The target is bacterial phosphopantetheine adenylyltransferase.

Target sequence: MKAIYPGSFDPVHNGHLDLITRASDLFEHLTVAVYEESNQNVLFSSSERVNLISESILPYKKNVDVVPFSGLAVEFAKSLGAKFILRGLRAGFDFELEFEMALMWKKLNKHIDVVCLMSSLEYQFVYSSRIKEVVRLGGNITGLVPDNVIDAFKLKFK

Starting nanobody, numbered sequentially along the chain: QVQLQESGGGLVQAGGSLRLTCALSERSLSGYTVGWFRQPPGKEREFVASLNWDDGYTHYTDSVKGRFTISRDNAENTLYLQMNSLKTEDTAVYYCAAASEDFIPHELEYPYWGQGTQVTVSS

Backbone model:
């Protein structure tokens, strides 16, 4: 069984990495699919986002790839022979949002299913947008992101 | 579930201005990216502008840069599009849409859409 994990990952954080690690034990292969589209509001380029994830996971998980993609997530999954799209769930409205996305993906391709993993308690309130906000205000993000992401922020905001 | 309702469309002469409003029903839009799309007559829907709700970060398609401004009122859960220096090619049905900031999908994959408001720019 093969799955993709699509997302912006701008930047990747420890909640994402926890999910990737746990999902790599469920699927024969997991492709972390970094979305690159002109209508995205992103701080890091697609290549920066791919590299930050790759450095954090590839040394430890042999069945995981990290690649950029554009277009429809369901068509990318199909192109890889993946039958599953992986998503994470945090408390609050994430369930309703993720359910509506899953219905849309099923409408677009009936052969693709969505698998949701519950985020670990310690990452329930970790969001890329919040991390970016904390950094702009001079706050400490240690423990929320891998060390290479901390370094990447320093380069972006020098 | 998020419900979106656009208003403020209408007929305007070229060079004029309009302000579109999108009321969002969700009490917290933390973690959302929200935006405006438009469908010109006989064409496919296209991206106009977007805003990350939490950090206010914006993005615009090239053809509207400098003329359109996306903004929000966090207290009222309202998204705006201020359209200045309107051109006849801006004629379209304008839609607001919302998706997760964790994954801003292709526009055909957005889970939440308004019903649209017509903007007509006459010469």
């Amino acid at each position: 069984m093969k799955a993709i994990y699509p997302g912006s990952f701008d930047p990747v954080h420890n909640g994402h990495l926890d999910l990737i690690t746990r999902a790599s034990d469920l699927f024969e292969h997991l492709t972390v699919a970094v979305y690159e589209e002109s209508n995205q509001n992103v701080l890091f380029s697609s290549s920066e986002r791919v590299n930050l994830i790759s450095e954090s996971i590839l040394p430890y998980k042999k069945n995981v790839d990290v690649v950029p993609f554009s277009g429809l997530a369901v068509e990318f999954a199909k192109s890889l022979g993946a039958k599953f799209i992986l998503r994470g769930l945090r408390a609050g409205f994430d369930f309703e949002l993720e359910f509506e996305m899953a219905l849309m993906w099923k409408k677009l391709n009936k052969h693709i299913d969505v698998v949701c993993l519950m985020s670990s308690l310690e990452y329930q309130f970790v969001y890329s947008s919040r991390i970016k906000e904390v950094v702009r205000l001079g706050g400490n993000i240690t423990g929320l992101v891998p060390d290479n992401v901390i370094d990447a922020f320093k380069l972006k905001f020098k | 579930q998020v419900q979106l309702q656009e208003s403020g469309g209408g007929l305007v002469q070229a060079g004029g201005s309009l302000r579109l409003t999108c009321a969002l029903s969700e009490r917290s839009l933390s973690g959302y990216t929200v935006g405006w799309f438009r469908q010109p007559p006989g064409k496919e829907r296209e991206f106009v502008a977007s805003l990350n709700w939490d950090d206010g970060y914006t993005h615009y398609t090239d053809s509207v840069k400098g003329r359109f401004t996306i903004s929000r009122d966090n207290a009222e859960n309202t998204l705006y599009l201020q359209m200045n220096s309107l051109k006849t090619e801006d004629t379209a049905v304008y839609y607001c849409a919302a998706a997760s900031e964790d994954f801003i999908p292709h526009e055909l994959e957005y889970p939440y859409w308004g019903q649209g408001t017509q903007v007509t720019v006459s010469s």

All structures and binding effects here are model predictions, so experiments could show something different.

## Candidate 1: S50Y + F103R

What happens when the binder takes S50Y in CDR2 and F103R in CDR3?

Result: The candidate is predicted to bind far more weakly. In the starting binder, S50 hydrogen-bonds to target N41, and F103 nestles among target P6, Y35, A73, M101 and W105. A charge probably suits that largely hydrophobic pocket poorly, but the mutant cannot be placed reliably, and either mutation could be responsible.

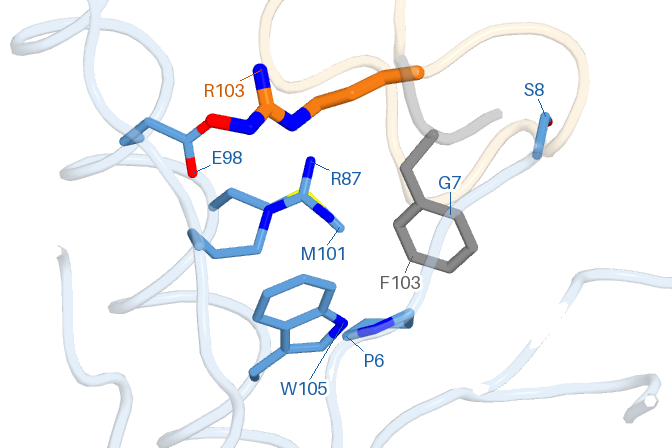
F103R near target P6, M101 and W105, with the old side chain gray, the new one orange and target residues blue. Here and below, any dashes link polar atoms that lie close in one sampled model; the text goes by what most predictions agree on, which may be fewer bonds.

## Candidate 2: D102Y + P105L

How does CDR3 respond to D102Y + P105L?

Result: This is a large predicted loss. Binder D102 forms a salt bridge with target R90 and a backbone hydrogen bond with target S8, while binder P105 only grazes target Y35. Tyrosine removes the negative charge, a plausible cost, though the new pose is uncertain and losing proline may also matter.

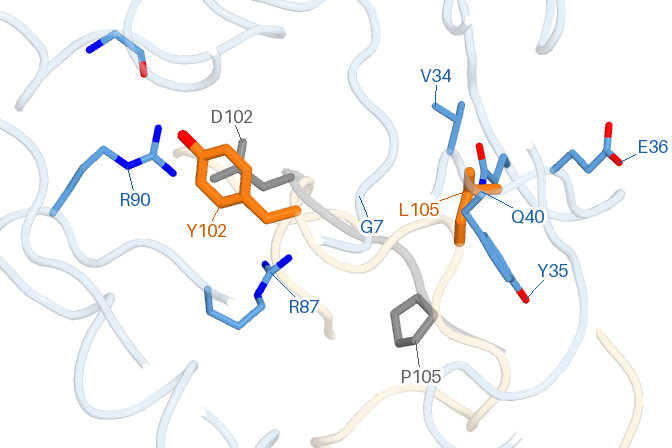
D102Y + P105L laid onto the earlier pose, with target Y35, R87 and R90.

## Candidate 3: L51H + D102W

What about L51H in CDR2 together with D102W in CDR3?

Result: The pair makes a much poorer predicted binder, with no dependable pose. Binder L51 has only a marginal contact with target N41. As in the previous candidate, an aromatic ring replaces the acid facing target R90, which suggests, without proving, that the salt bridge matters.

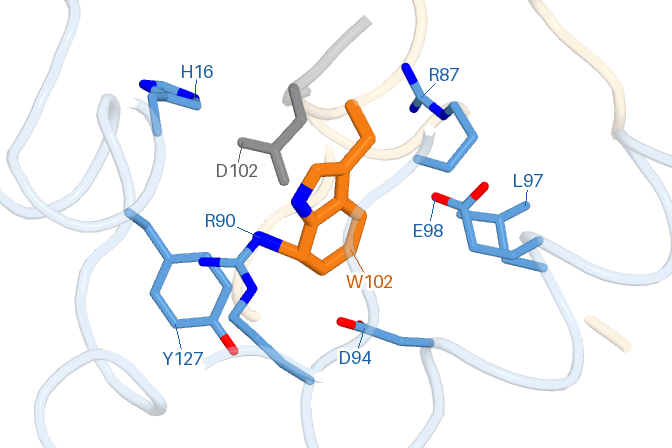
D102W with target H16, R87, R90 and Y127.

## Candidate 4: H106S

What does a smaller side chain do in the CDR3 mutation H106S?

Result: It is predicted to be harmful. Binder H106 rests against target L72, and serine is probably too short to cover that leucine as the ring does. The mutant's placement is too uncertain to confirm this.

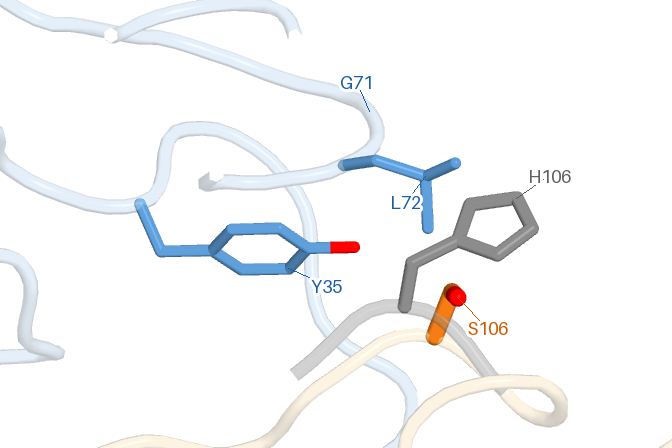
H106S beside target Y35, G71 and L72.

## Candidate 5: S28N

Does S28N in CDR1 make a difference?

Result: Predicted binding is essentially unchanged. Binder S28 has no consistent partner, whereas N28 lies against target F93, and binder I104 picks up contact with target Q40. These additions bring no clear benefit, so the starting sequence remains the working design.

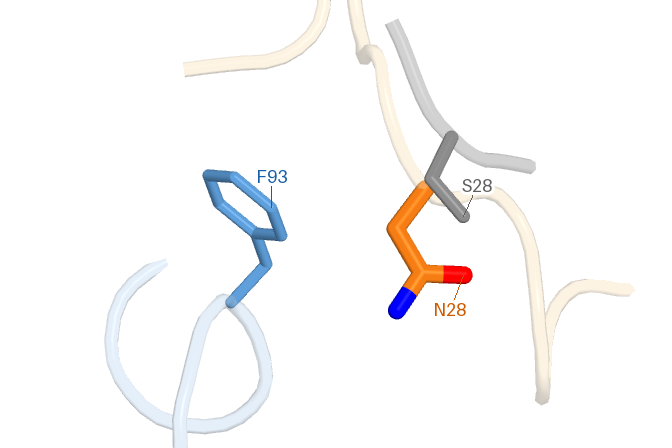
S28N next to target F93.

## Candidate 6: S30D

How does an acid in CDR1 fare with S30D?

Result: This candidate is predicted to bind more tightly. The hydrogen bond from binder S30 to target R130 becomes a salt bridge, and the added charge attraction likely explains the gain. Elsewhere, binder D55, H59 and I104 gain packing against target E133, N41 and Q40 respectively, while binder Y32 leaves target F93. S30D joins the working design.

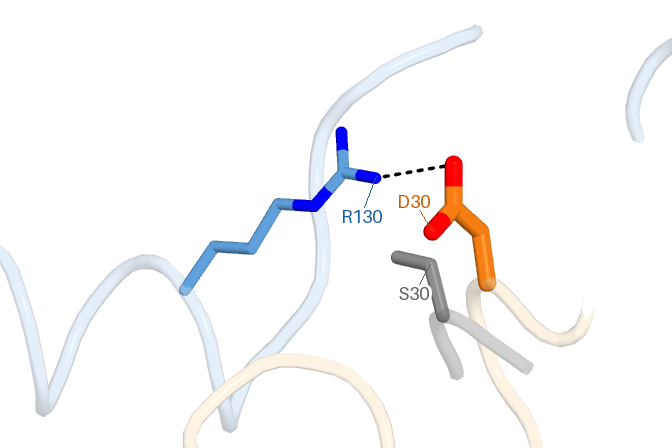
S30D with target R130.

## Candidate 7: S28N + I104Y

What follows from combining S28N with I104Y in CDR3?

Result: The predicted loss is large. In the working design, binder S28 touches target F93, and binder I104 both packs against target Q40 and makes a backbone hydrogen bond to it. No reliable pose emerges for the mutant. Since S28N alone appears harmless in the starting design, the bulky tyrosine is the likelier cause.

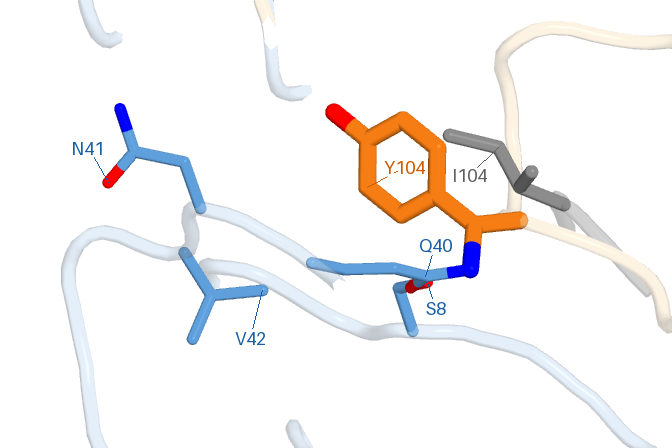
I104Y among target S8, Q40, N41 and V42.

## Candidate 8: D55Q + I104F

How do D55Q in CDR2 and I104F in CDR3 affect the interface?

Result: They are predicted to be very harmful together. Binder residue 55 moves from target E133 to S129, and binder residue 104 trades target Q40 for Y35. Binder D54 and E101 lose hydrogen bonds to target S129, although binder S100 gains one to target E98. The ring may displace CDR3, but its effect cannot be separated from that of D55Q.

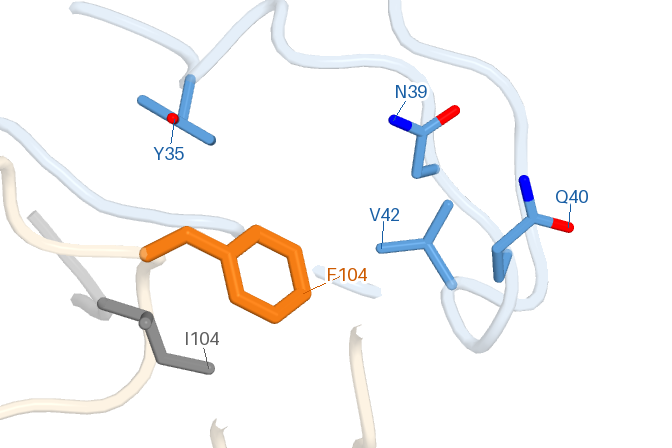
I104F with target Y35, N39, Q40 and V42.

## Candidate 9: A99G + I104T

What if CDR3 side chains shrink, as in A99G + I104T?

Result: The candidate is a poorer predicted binder. Binder residue 99 only brushes target L97 either way, but threonine at binder position 104 gives up the contacts with target Q40. Binder F103 also loses target F69. Reduced packing and extra flexibility from glycine are both possible explanations.

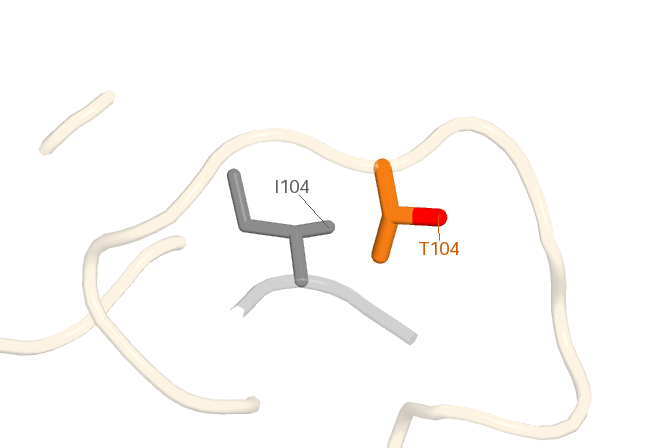
I104T with the old binder laid onto the new pose and no target residue near enough to draw.

## Candidate 10: Y32V

What is the effect of Y32V in CDR1?

Result: The mutant is predicted to bind more weakly. Binder Y32 leans on target L97, whereas valine meets target F93, as binder V2, E26 and L29 now do. Meanwhile, binder F103 loses target P6 and G7. The added packing around CDR1 apparently does not repay what the tyrosine and the pocket contacts provide.

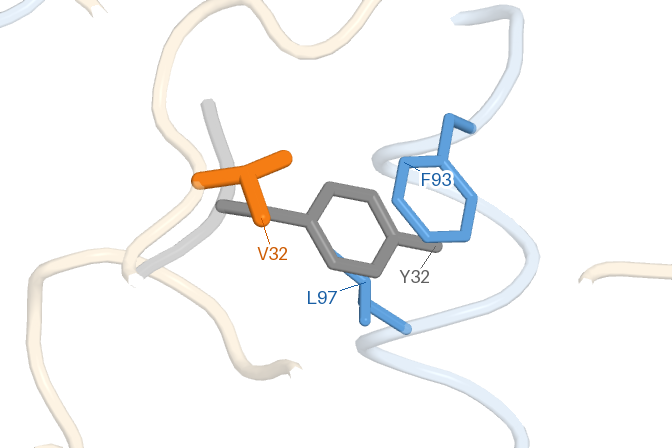
Y32V beside target F93 and L97.

## Candidate 11: D54N + Y57S

Where does the CDR2 pair D54N + Y57S lead?

Result: It gives a predicted gain. Binder N54 keeps the hydrogen bond to target S129 and replaces a salt bridge to target R130 with packing and a backbone hydrogen bond. Binder residue 57 lets go of target N41, while binder S50 and E101 add hydrogen bonds to the target's N39 backbone and S129 respectively.

A better fit of the neighboring loops may outweigh the lost contacts, though neither mutation can take the credit alone. Both join S30D in the working design.

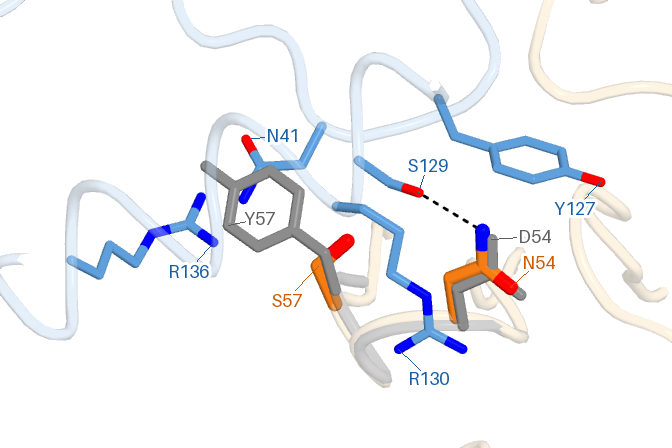
D54N + Y57S with target N41, S129 and R130.

## Candidate 12: E109K

What does reversing a CDR3 charge with E109K do?

Result: Predicted binding becomes far weaker. Binder E109 sits against target L72, A73, W105 and L108, hydrogen-bonding to that tryptophan and to the backbone of target A73 and V74. Lysine holds no lasting contact. The site seems to need a hydrogen-bond acceptor for its NH groups, a role lysine's side chain cannot fill.

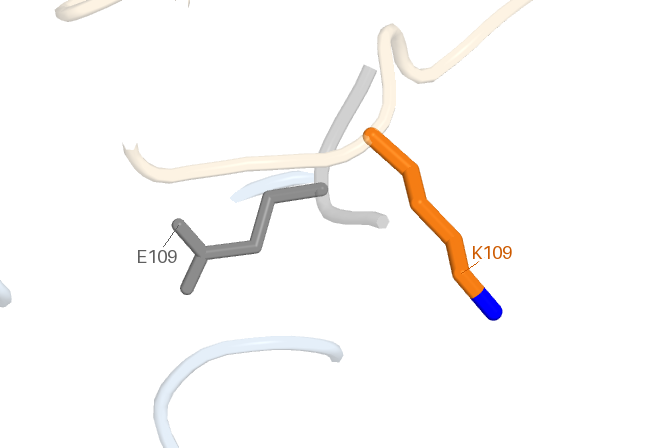
E109K with the old binder laid onto the new pose and no target residue close enough to show.

## Candidate 13: S28N + I104Y

How does S28N + I104Y behave now that the working design includes D54N + Y57S?

Result: It is again far inferior by the score. Binder N28 scarcely reaches target F93, and binder residue 104 shifts from target Q40 to S8, Y35 and S38. Next door, binder F103 exchanges target F69 and A73 for R87 and M101. The tyrosine may be making its new contacts at the expense of its neighbor's fit.

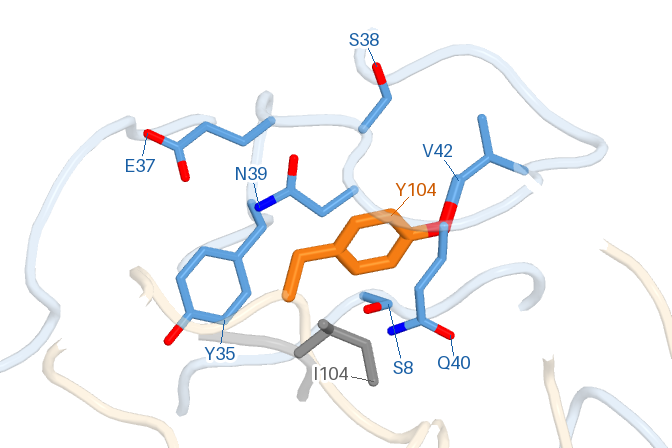
I104Y among target S8, Y35, S38 and Q40.

## Candidate 14: T58A + P105I

What comes of T58A in CDR2 plus P105I in CDR3?

Result: A large predicted loss follows. Both original residues make only glancing contacts. Binder A58 now forms a backbone hydrogen bond to target N41, while binder I105 meets target Y35 and forms one to target N39. However, binder F103 loses target G7 and F69. Proline may help by holding the loop's shape, though T58A could contribute to the loss.

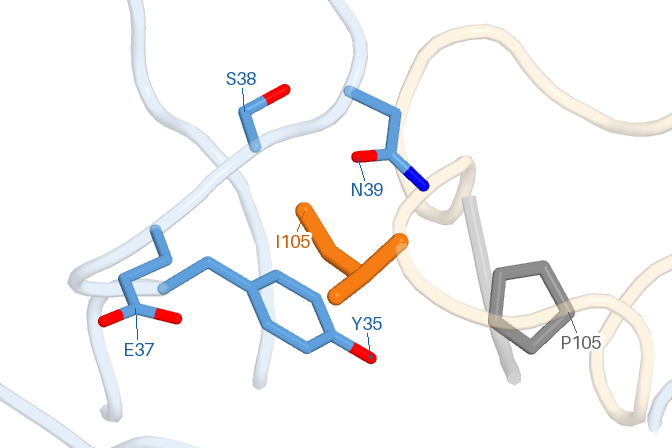
P105I near target Y35, S38 and N39, with the old binder laid onto the new pose.

## Candidate 15: S28N + P105I

And if P105I is paired with S28N?

Result: This too is a much poorer predicted binder. Binder residue 28 loses target F93, and binder I105 merely skims target N39. The salt bridge from binder D102 to target R90 disappears, as does binder F103's contact with target P6. Both P105I candidates disturb the pocket, which fits a structural role for proline.

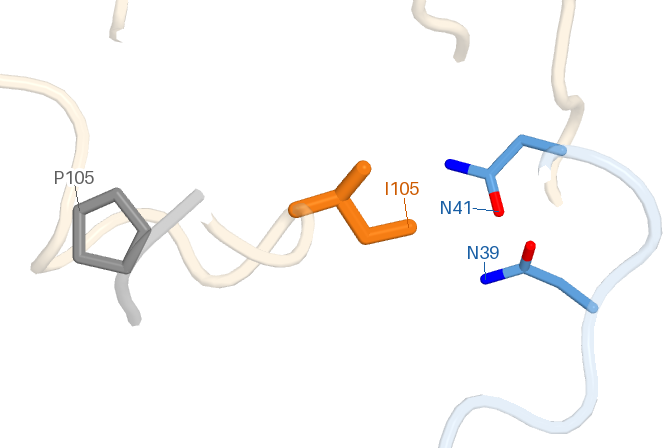
P105I near target N39 and N41, with the old binder laid onto the new pose.

## Candidate 16: E109L

How does a hydrophobic side chain perform in the CDR3 mutation E109L?

Result: It is predicted to be strongly harmful. The glutamate's hydrogen bonds and packing give way to a faint contact with target M101, and binder F103 loses target P6 and F69. Leucine and lysine both fare badly here, which points to the missing carboxylate as the shared problem despite the greasy surroundings.

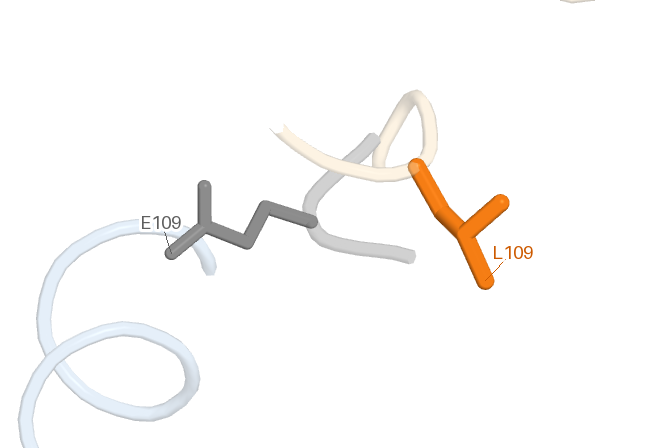
E109L with the old binder laid onto the new pose and no target residue within drawing range.

## Candidate 17: G31S

What happens when G31S adds a small side chain to CDR1?

Result: The candidate is predicted to bind much more weakly. Binder G31 hardly meets target Y127, while serine packs against it. Binder N54 gains a hydrogen bond to target R130, but binder E101 loses its bonds to the backbone of target S128 and S129. Glycine may leave room, or permit a backbone shape, that this arrangement needs.

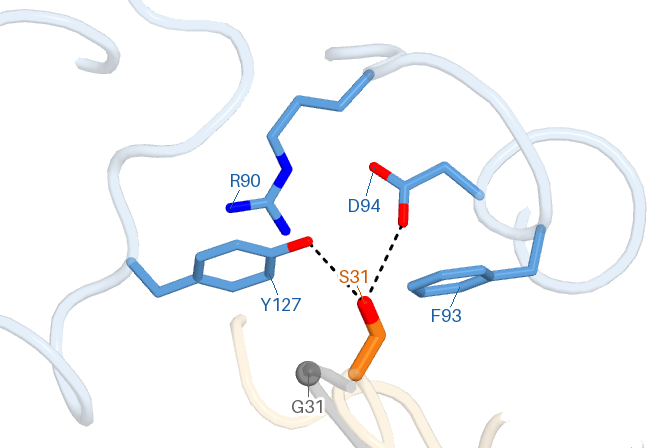
G31S with target R90, F93, D94 and Y127.

## Candidate 18: T58A + I104Y

How do T58A in CDR2 and I104Y in CDR3 combine?

Result: Together they give a large predicted loss. Binder A58 gains a backbone hydrogen bond to target N41, and binder Y104 stays against target Q40, so the local contacts do not explain the outcome. Losses elsewhere may matter: binder Q1, R27 and F103 no longer pack against target E96, F93 and F69 respectively.

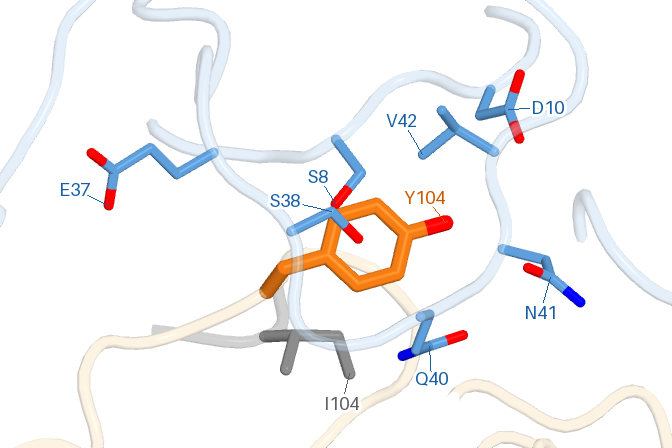
I104Y with target S8, S38, Q40 and N41.

## What this target wants

The best design carries S30D + D54N + Y57S. It is predicted to bind far more tightly than the start, with a confidently modelled interface.

Final sequence: QVQLQESGGGLVQAGGSLRLTCALSERSLDGYTVGWFRQPPGKEREFVASLNWNDGSTHYTDSVKGRFTISRDNAENTLYLQMNSLKTEDTAVYYCAAASEDFIPHELEYPYWGQGTQVTVSS

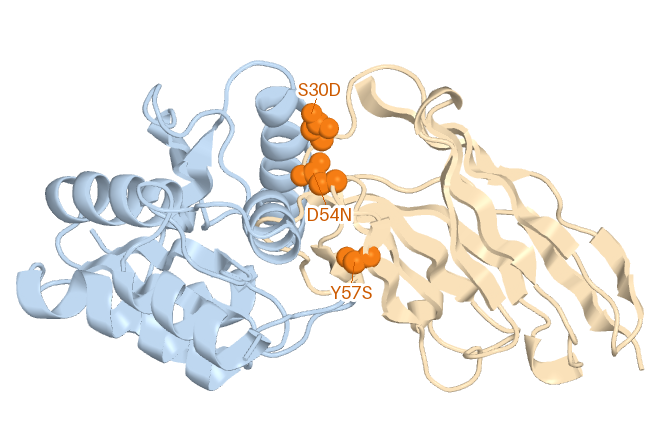
The whole final complex, with the target pale blue, the binder pale orange and side chains that differ from the start as orange spheres.

The predictions favor keeping the binder's CDR3 intact. That means a hydrophobic ring at F103 for the pocket lined by target P6, Y35, F69 and W105, an acid at D102 facing target R90, and a carboxylate at E109 to accept hydrogen bonds from target A73, V74 and W105. Binder H106 adds a ring against target L72. Single mutations support the choices at binder positions 106 and 109, while the evidence for 102 and 103 comes from pairs.

In the binder's CDR1, the predictions favor an acid at 30 opposite target R130, glycine at 31, and tyrosine at 32 against target L97. In CDR2, they favor the neutral, polar combination of N54 and S57.

The predictions also argue against replacing binder I104 with an aromatic residue or threonine, or P105 with a larger aliphatic one, although these changes appear only in pairs. New contacts alone are a poor guide, since several poorer predicted binders gain them while losing part of binder F103's pocket or binder E101's hydrogen bonds to the target backbone.